# Variants of a minibinder against a Sesamum Gag-pol polyprotein

The target was the Gag-pol polyprotein from Sesamum, possibly a single domain of it.

Target sequence: MLRMKEVYAVPDRHIRYAATKAFFGTKMAEGSSVQSYGVKMLSLVKTLEDLKAGLENDTYIDVILQSLPPSYDPFIVNYNMDGLEKSIHELFNMLVQYEATTTRAAVLVGESSTSKRKTREPDDGRGRRARERLS

Starting binder: SKYLEAKVEYFRGDLKDMAEIVKKNLADKSKREAEKIGLKLLRFVFGINYSEAEYFYGEVLKMN

In silico complex, binder last:
Amino acid sequence: MLRMKEVYAVPDRHIRYAATKAFFGTKMAEGSSVQSYGVKMLSLVKTLEDLKAGLENDTYIDVILQSLPPSYDPFIVNYNMDGLEKSIHELFNMLVQYEATTTRAAVLVGESSTSKRKTREPDDGRGRRARERLS
Amino acid sequence: SKYLEAKVEYFRGDLKDMAEIVKKNLADKSKREAEKIGLKLLRFVFGINYSEAEYFYGEVLKMN
Repeated sequence: MLRMKEVYAVPDRHIRYAATKAFFGTKMAEGSSVQSYGVKMLSLVKTLEDLKAGLENDTYIDVILQSLPPSYDPFIVNYNMDGLEKSIHELFNMLVQYEATTTRAAVLVGESSTSKRKTREPDDGRGRRARERLS
Repeated sequence: SKYLEAKVEYFRGDLKDMAEIVKKNLADKSKREAEKIGLKLLRFVFGINYSEAEYFYGEVLKMN
């Protein structure tokens, strides 16, 4: 009377398996929005919590940090060195601030590089010695 | 024991796939911490008790 499926039946197993794979397997794409990613990851955490996975906050934090693209490596190093113990919500607030700061710094570097290209422009029509100082 | 062996074999594909995904995210953990999390996940996903999860975990380690 028993089929193999009935012998090894585990209620909602495929749902719990899918929720686990989704959370552990999701990665943030380089250049994508941290705020949008945060909504996605919080939803995946909520699903696991609703299913009573029993994972601790630091497990959720560690997986989220590992899911970030390489441009976030300095954030991760600093987070771990400071021994921070944040909620997932607080972590994403910090990541949003980091994204804004990194975007701002990237703009300044681009502007600085453009300024350095101006030194390629000739003032050589004058025949003066090049200045010793860079400005 | 025979039942557990058959159950592991029935779920082997799922166990291998899950282990690969989860292991990448626990690389910074000690072996003890990774095992603790792994056992929780095995109990959660497969609805098994702690003793059964210890058996499953040992078998997962052999898959690598």

All structures and binding effects described here were computed, and none was measured.

Mutant 1. M18W replaced a methionine in the binder's first helix that lay against target Y17 and T20. The prediction was that this may render the binder far less potent at binding than the starting sequence, which remained the working design. The mutant could not be placed reliably on the target, so I can only suspect that the rigid indole was too bulky for the site.

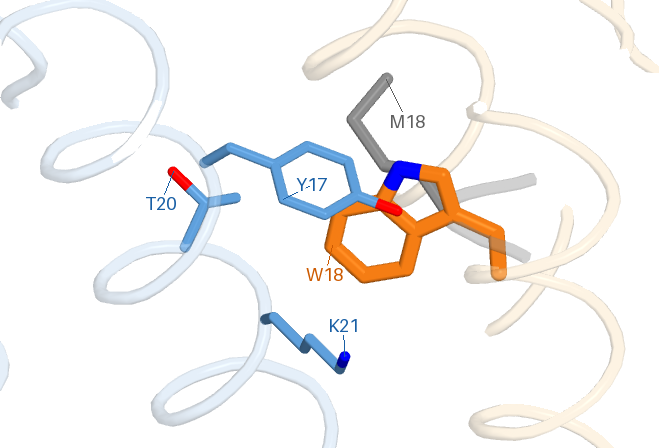
M18W beside target Y17, T20 and K21, with the old side chain gray, the new one orange and target residues blue. Throughout, dashed lines are the polar contacts of just the one model drawn; the description keeps to bonds found in a majority of the models.

Mutant 2. A6I changed a first-helix alanine that touched target Y8. If I had to sum up the prediction in a word, it would be worse, and by a wide margin. No dependable binding mode emerged. The close approach to the tyrosine may have left no room for a branched side chain.

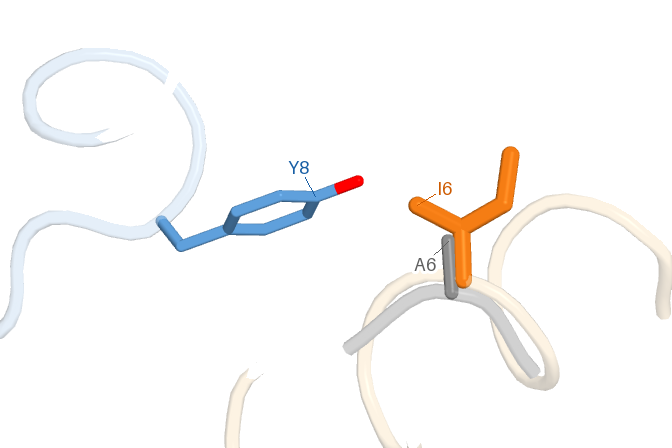
A6I, overlaid on the earlier design's pose, near target Y8.

Mutant 3. A6W put an aromatic ring in place of the same alanine next to target Y8. With tryptophan in the binder, predicted affinity fell steeply, and the complex was again uncertain. Since both larger residues fared badly, the position probably needed to stay small.

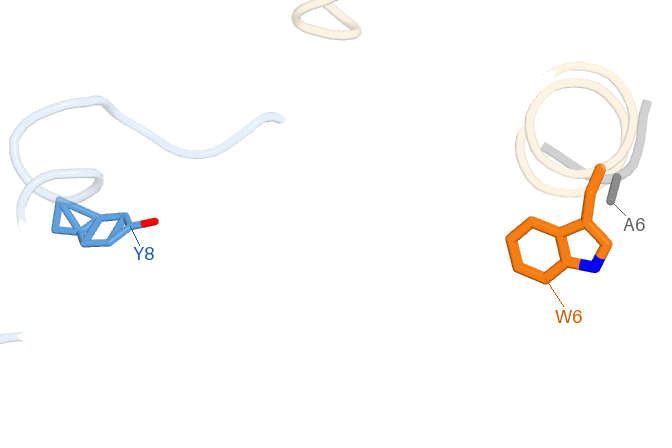
A6W with target Y8.

Mutant 4. D14E/I37M altered both helices. Binder D14 had formed a salt bridge with target R13 and met target Y17 through side-on contact and a backbone hydrogen bond, while binder I37 rested on target T59. In the model, the pair left the binder about as potent at binding as the working design, and it was not kept. Both new residues retained their partners, though without that hydrogen bond. Binder D17 reached target Y17, but binder M18, I21 and V22 each lost a contact, so gains and losses may have cancelled.

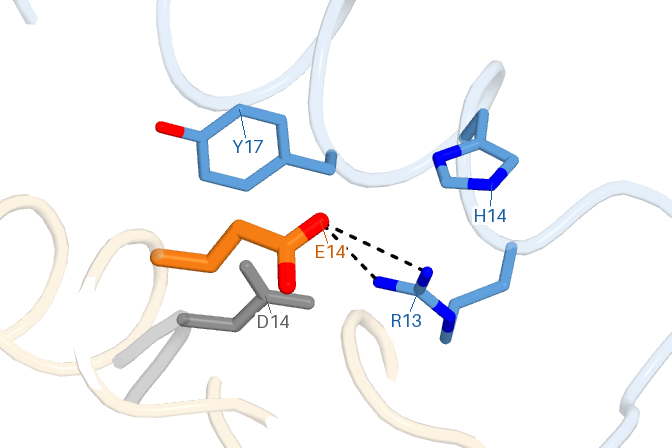
D14E with target R13, H14 and Y17.

Mutant 5. D28I replaced an aspartate at the end of the first helix that hydrogen-bonded to target Q66. In a word, the prediction was better, and this became the working design. The isoleucine lay against target D62 and Q66, binder K29 gained a salt bridge to target D58, and binder L41 reached target T20, although binder D14 lost its backbone hydrogen bond and M18 loosened. Removing a negative charge beside two target aspartates probably helped, as may the added nonpolar surface.

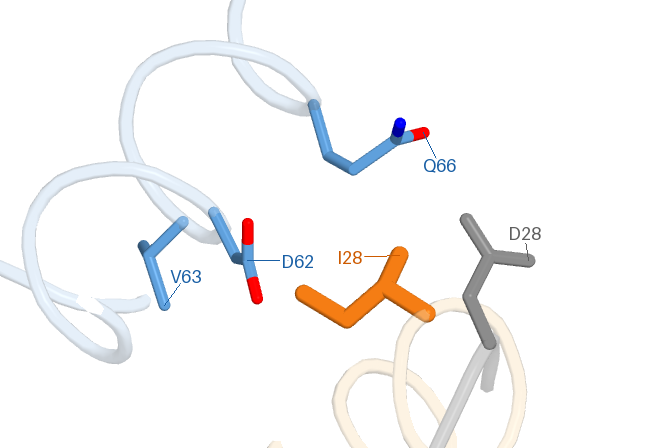
D28I with target D62, V63 and Q66.

Mutant 6. I28V/K29H changed that isoleucine, which touched target D62 and Q66, and the adjoining loop lysine, which paired with target D58 and D62. When these went into the binder, computed affinity dropped sharply. The valine reached only Q66, the histidine offered D62 a hydrogen bond in place of the salt bridges, and binder L41 left target T20. Lost packing and lost charge could both have contributed.

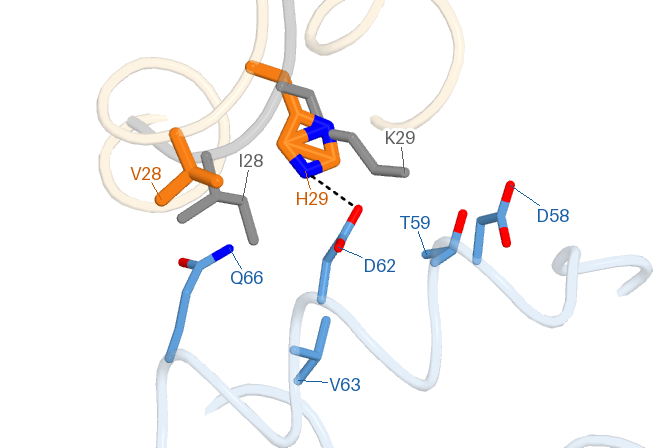
I28V/K29H with target D58, T59, D62, V63 and Q66.

Mutant 7. I28Y exchanged the isoleucine against target D62 and Q66 for an aromatic residue. This was predicted to make the binder much less potent at binding than the working design. The tyrosine kept both partners and hydrogen-bonded to D62, and binder M18 and N25 gained contacts while L41 lost target T20. Those changes did not explain so large a decline.

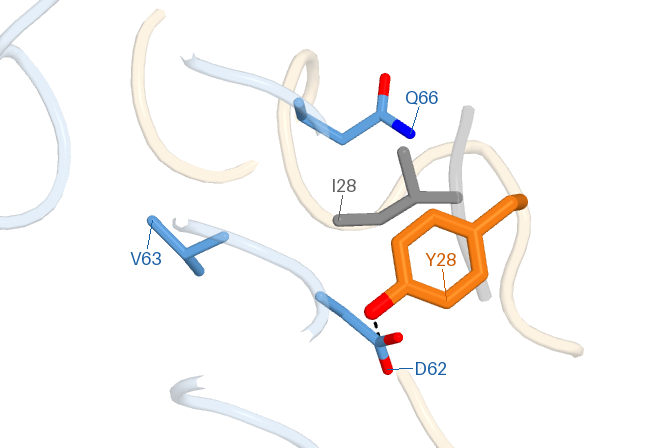
I28Y with target D62, V63 and Q66.

Mutant 8. M18E introduced an acid where the methionine now only grazed target T20. The short verdict from the model was much worse, with no trustworthy placement of the binder. A carboxylate may have been costly to shield from water there. Taken with M18W, this suggested a preference for a flexible, nonpolar side chain of moderate size.

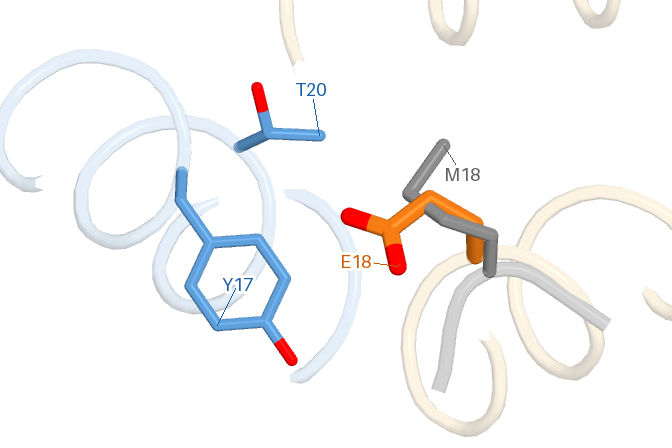
M18E, overlaid on the earlier design's pose, near target Y17 and T20.

Mutant 9. V45I added one carbon to a second-helix valine that sat against target Y17 and T20. With isoleucine in place, expected affinity fell a long way. The model settled on no clear complex. For such a conservative edit, my best guess was that valine already filled the available space.

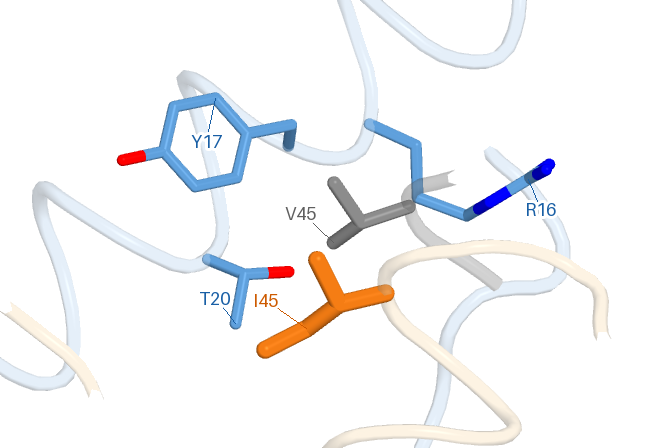
V45I with target R16, Y17 and T20.

Mutant 10. K29Q neutralized the loop lysine that bridged to target D58 and D62. The calculation suggested that this may leave the binder less potent at binding than the working design. Glutamine made only a hydrogen bond to D62, and some first-helix contacts rearranged. As a single edit, it gave the clearest sign that positive charge mattered opposite this acidic patch.

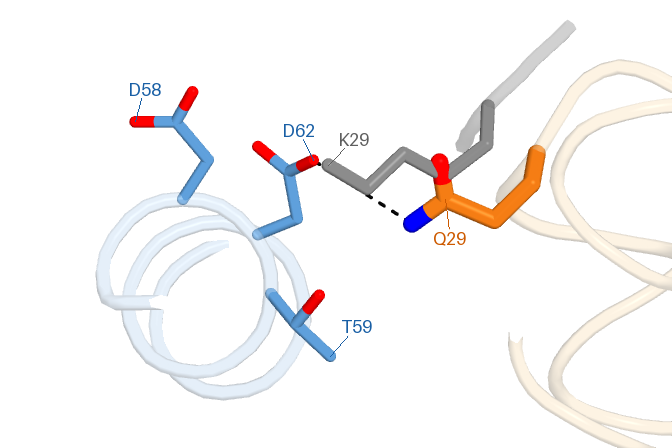
K29Q with target D58, T59 and D62.

Mutant 11. K29A/L41V shortened both the lysine facing target D58 and D62 and a second-helix leucine that touched target T20, F24 and L55. Put briefly, the prediction was far worse. The alanine made no lasting contact, the valine reached only F24, the binder shifted, and its I28 came away from target D62. Either truncation could have loosened the fit, and their shares could not be separated.

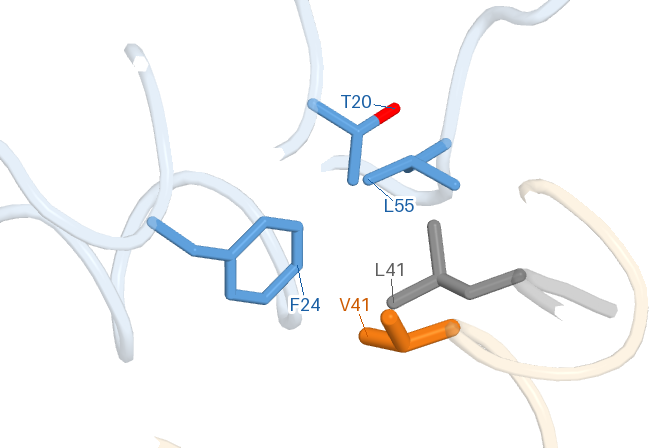
L41V with target T20, F24 and L55.

Mutant 12. K40L replaced a second-helix lysine that lay against target G54 and hydrogen-bonded to its backbone. Once leucine went in, predicted affinity dropped heavily. There was no reliable structure to inspect, but a leucine side chain cannot donate that bond, so the binder may have lost an anchor on the target's loop.

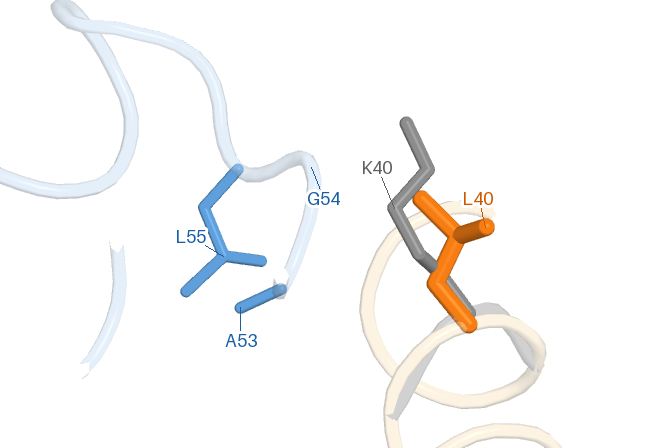
K40L, overlaid on the earlier design's pose, near target A53, G54 and L55.

Mutant 13. N25L changed a first-helix asparagine that, in the working design, only brushed target F24 and V63. The model indicated that this may render the binder more potent at binding, and the edit was carried forward alongside D28I. The leucine settled against F24, with no other contacts changing. A nonpolar side chain probably suited that aromatic ring better than an underused amide.

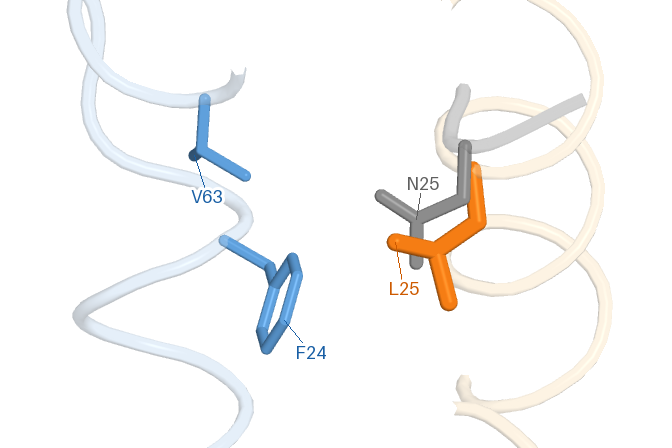
N25L with target F24 and V63.

Mutant 14. F11A/I37Y removed a first-helix ring that rested on target R13 and enlarged the second-helix residue touching target T59. My summary of the computed result would be considerably worse. The binder had no well-defined position on the target. Lost cover for the arginine and crowding near the threonine were both plausible, but neither edit was tested alone.

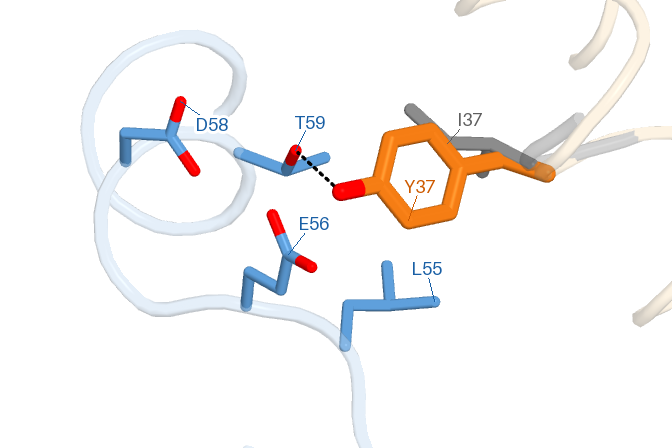
I37Y with target L55, E56, D58 and T59.

Mutant 15. D14E/F46Y lengthened the acid that paired with target R13 and touched target Y17, and added a hydroxyl to a second-helix ring that only skimmed target R13 and R16. When both were put into the binder, predicted affinity rose, and they joined the working design. The glutamate kept the aspartate's contacts, the tyrosine lay against R13, and binder M18 regained target T20. Closer enclosure of the arginine seemed a likely reason. D14E had appeared in the neutral mutant 4, but with another partner and background, so the credit stayed with the pair.

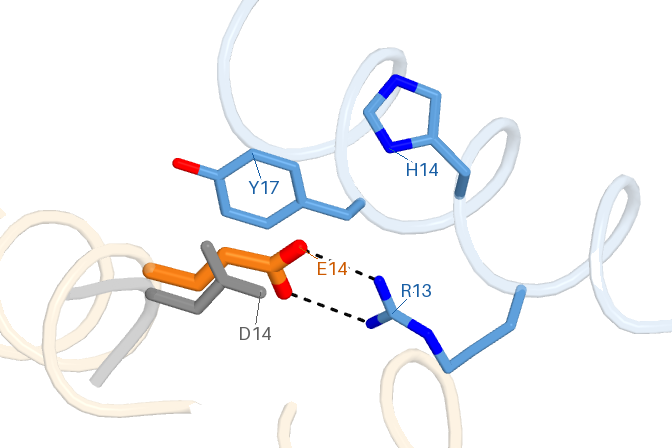
D14E with target R13, H14 and Y17.

Mutant 16. D17Y replaced a first-helix aspartate that touched target Y17 and K21, with a hydrogen bond to the former and a salt bridge to the latter. The mutant was modelled as about equally potent at binding, and the working design stayed as it was. The new tyrosine leaned on target K21, and binder K7 picked up target Y8. This packing may have offset the lost polar interactions.

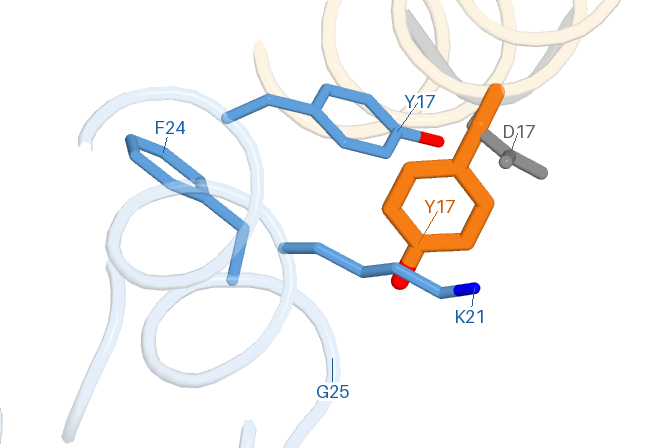
Binder edit D17Y with target Y17, K21, F24 and G25.

Mutant 17. G13D added a side chain at a first-helix position with no persistent target contact. The word for this prediction was neutral, and the edit was not retained. The aspartate found no steady partner either, presumably because it lay outside the interface.

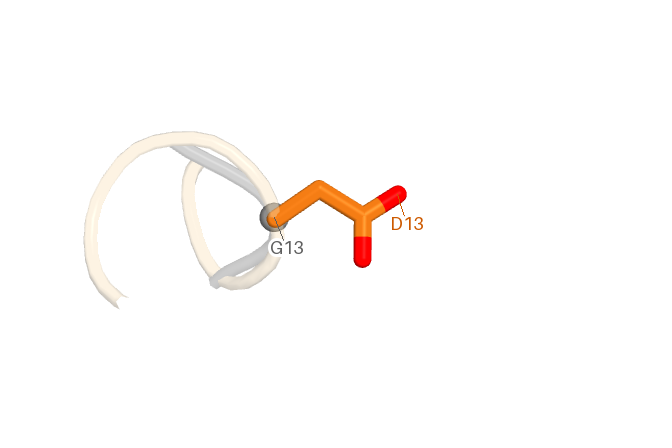
G13D, with no target residue near enough to be drawn.

Mutant 18. F11Y added a hydroxyl to the ring lying against target R13. With this edit in the binder, computed affinity held roughly level, and the phenylalanine was kept. The tyrosine made the same contact, and binder V45 gained a backbone hydrogen bond to target R16. Either ring apparently served beside the arginine.

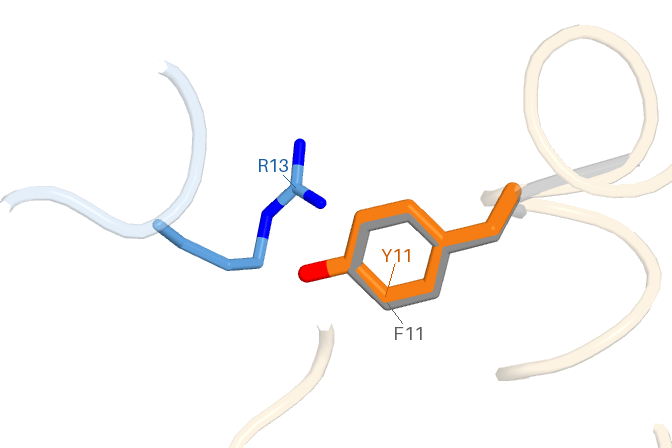
F11Y with target R13.

The best design overall was mutant 15, which carried D14E/N25L/D28I/F46Y. It was predicted to bind far better than the starting sequence, and its interface was modelled with confidence.

Final binder: SKYLEAKVEYFRGELKDMAEIVKKLLAIKSKREAEKIGLKLLRFVYGINYSEAEYFYGEVLKMN

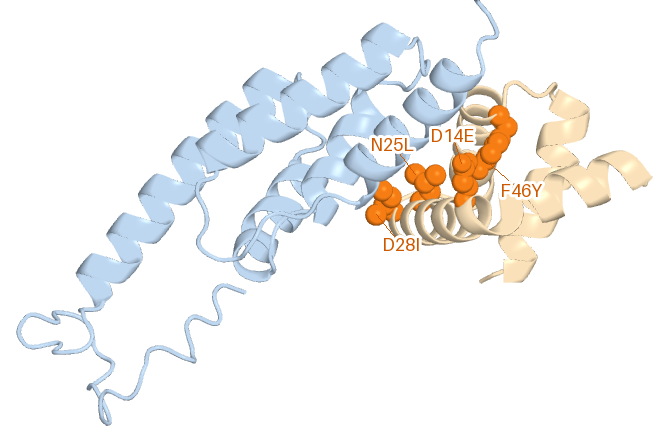
The whole final complex, with the target pale blue, the binder pale orange and side chains that differ from the start as orange spheres.

Taken together, the predictions favored a nonpolar center flanked by complementary charges. In the center, binder M18, I21, L25, L41 and V45 covered target Y17, T20, F24 and L55 with medium-sized hydrophobic side chains. On one side, target R13 was best met by an acid and aromatic rings, supplied by binder E14, F11 and Y46. On the other, target D58 and D62 favored a lysine at binder position 29, with isoleucine preferred to aspartate or tyrosine at 28. Binder K40 donated a hydrogen bond to the backbone of target G54, and binder F44 lay among target R16, L48, L51, K52 and A53, although that phenylalanine was never varied.

The predictions argued against enlarging binder A6 or V45, placing tryptophan or an acid at 18, removing the charge at 29, or putting leucine at 40. Shortening binder F11 or L41 also looked risky, though each was tried only alongside another edit. There was more latitude at binder positions 11 and 17, which accepted tyrosine, and at 13, which accepted aspartate, all with little change in predicted binding.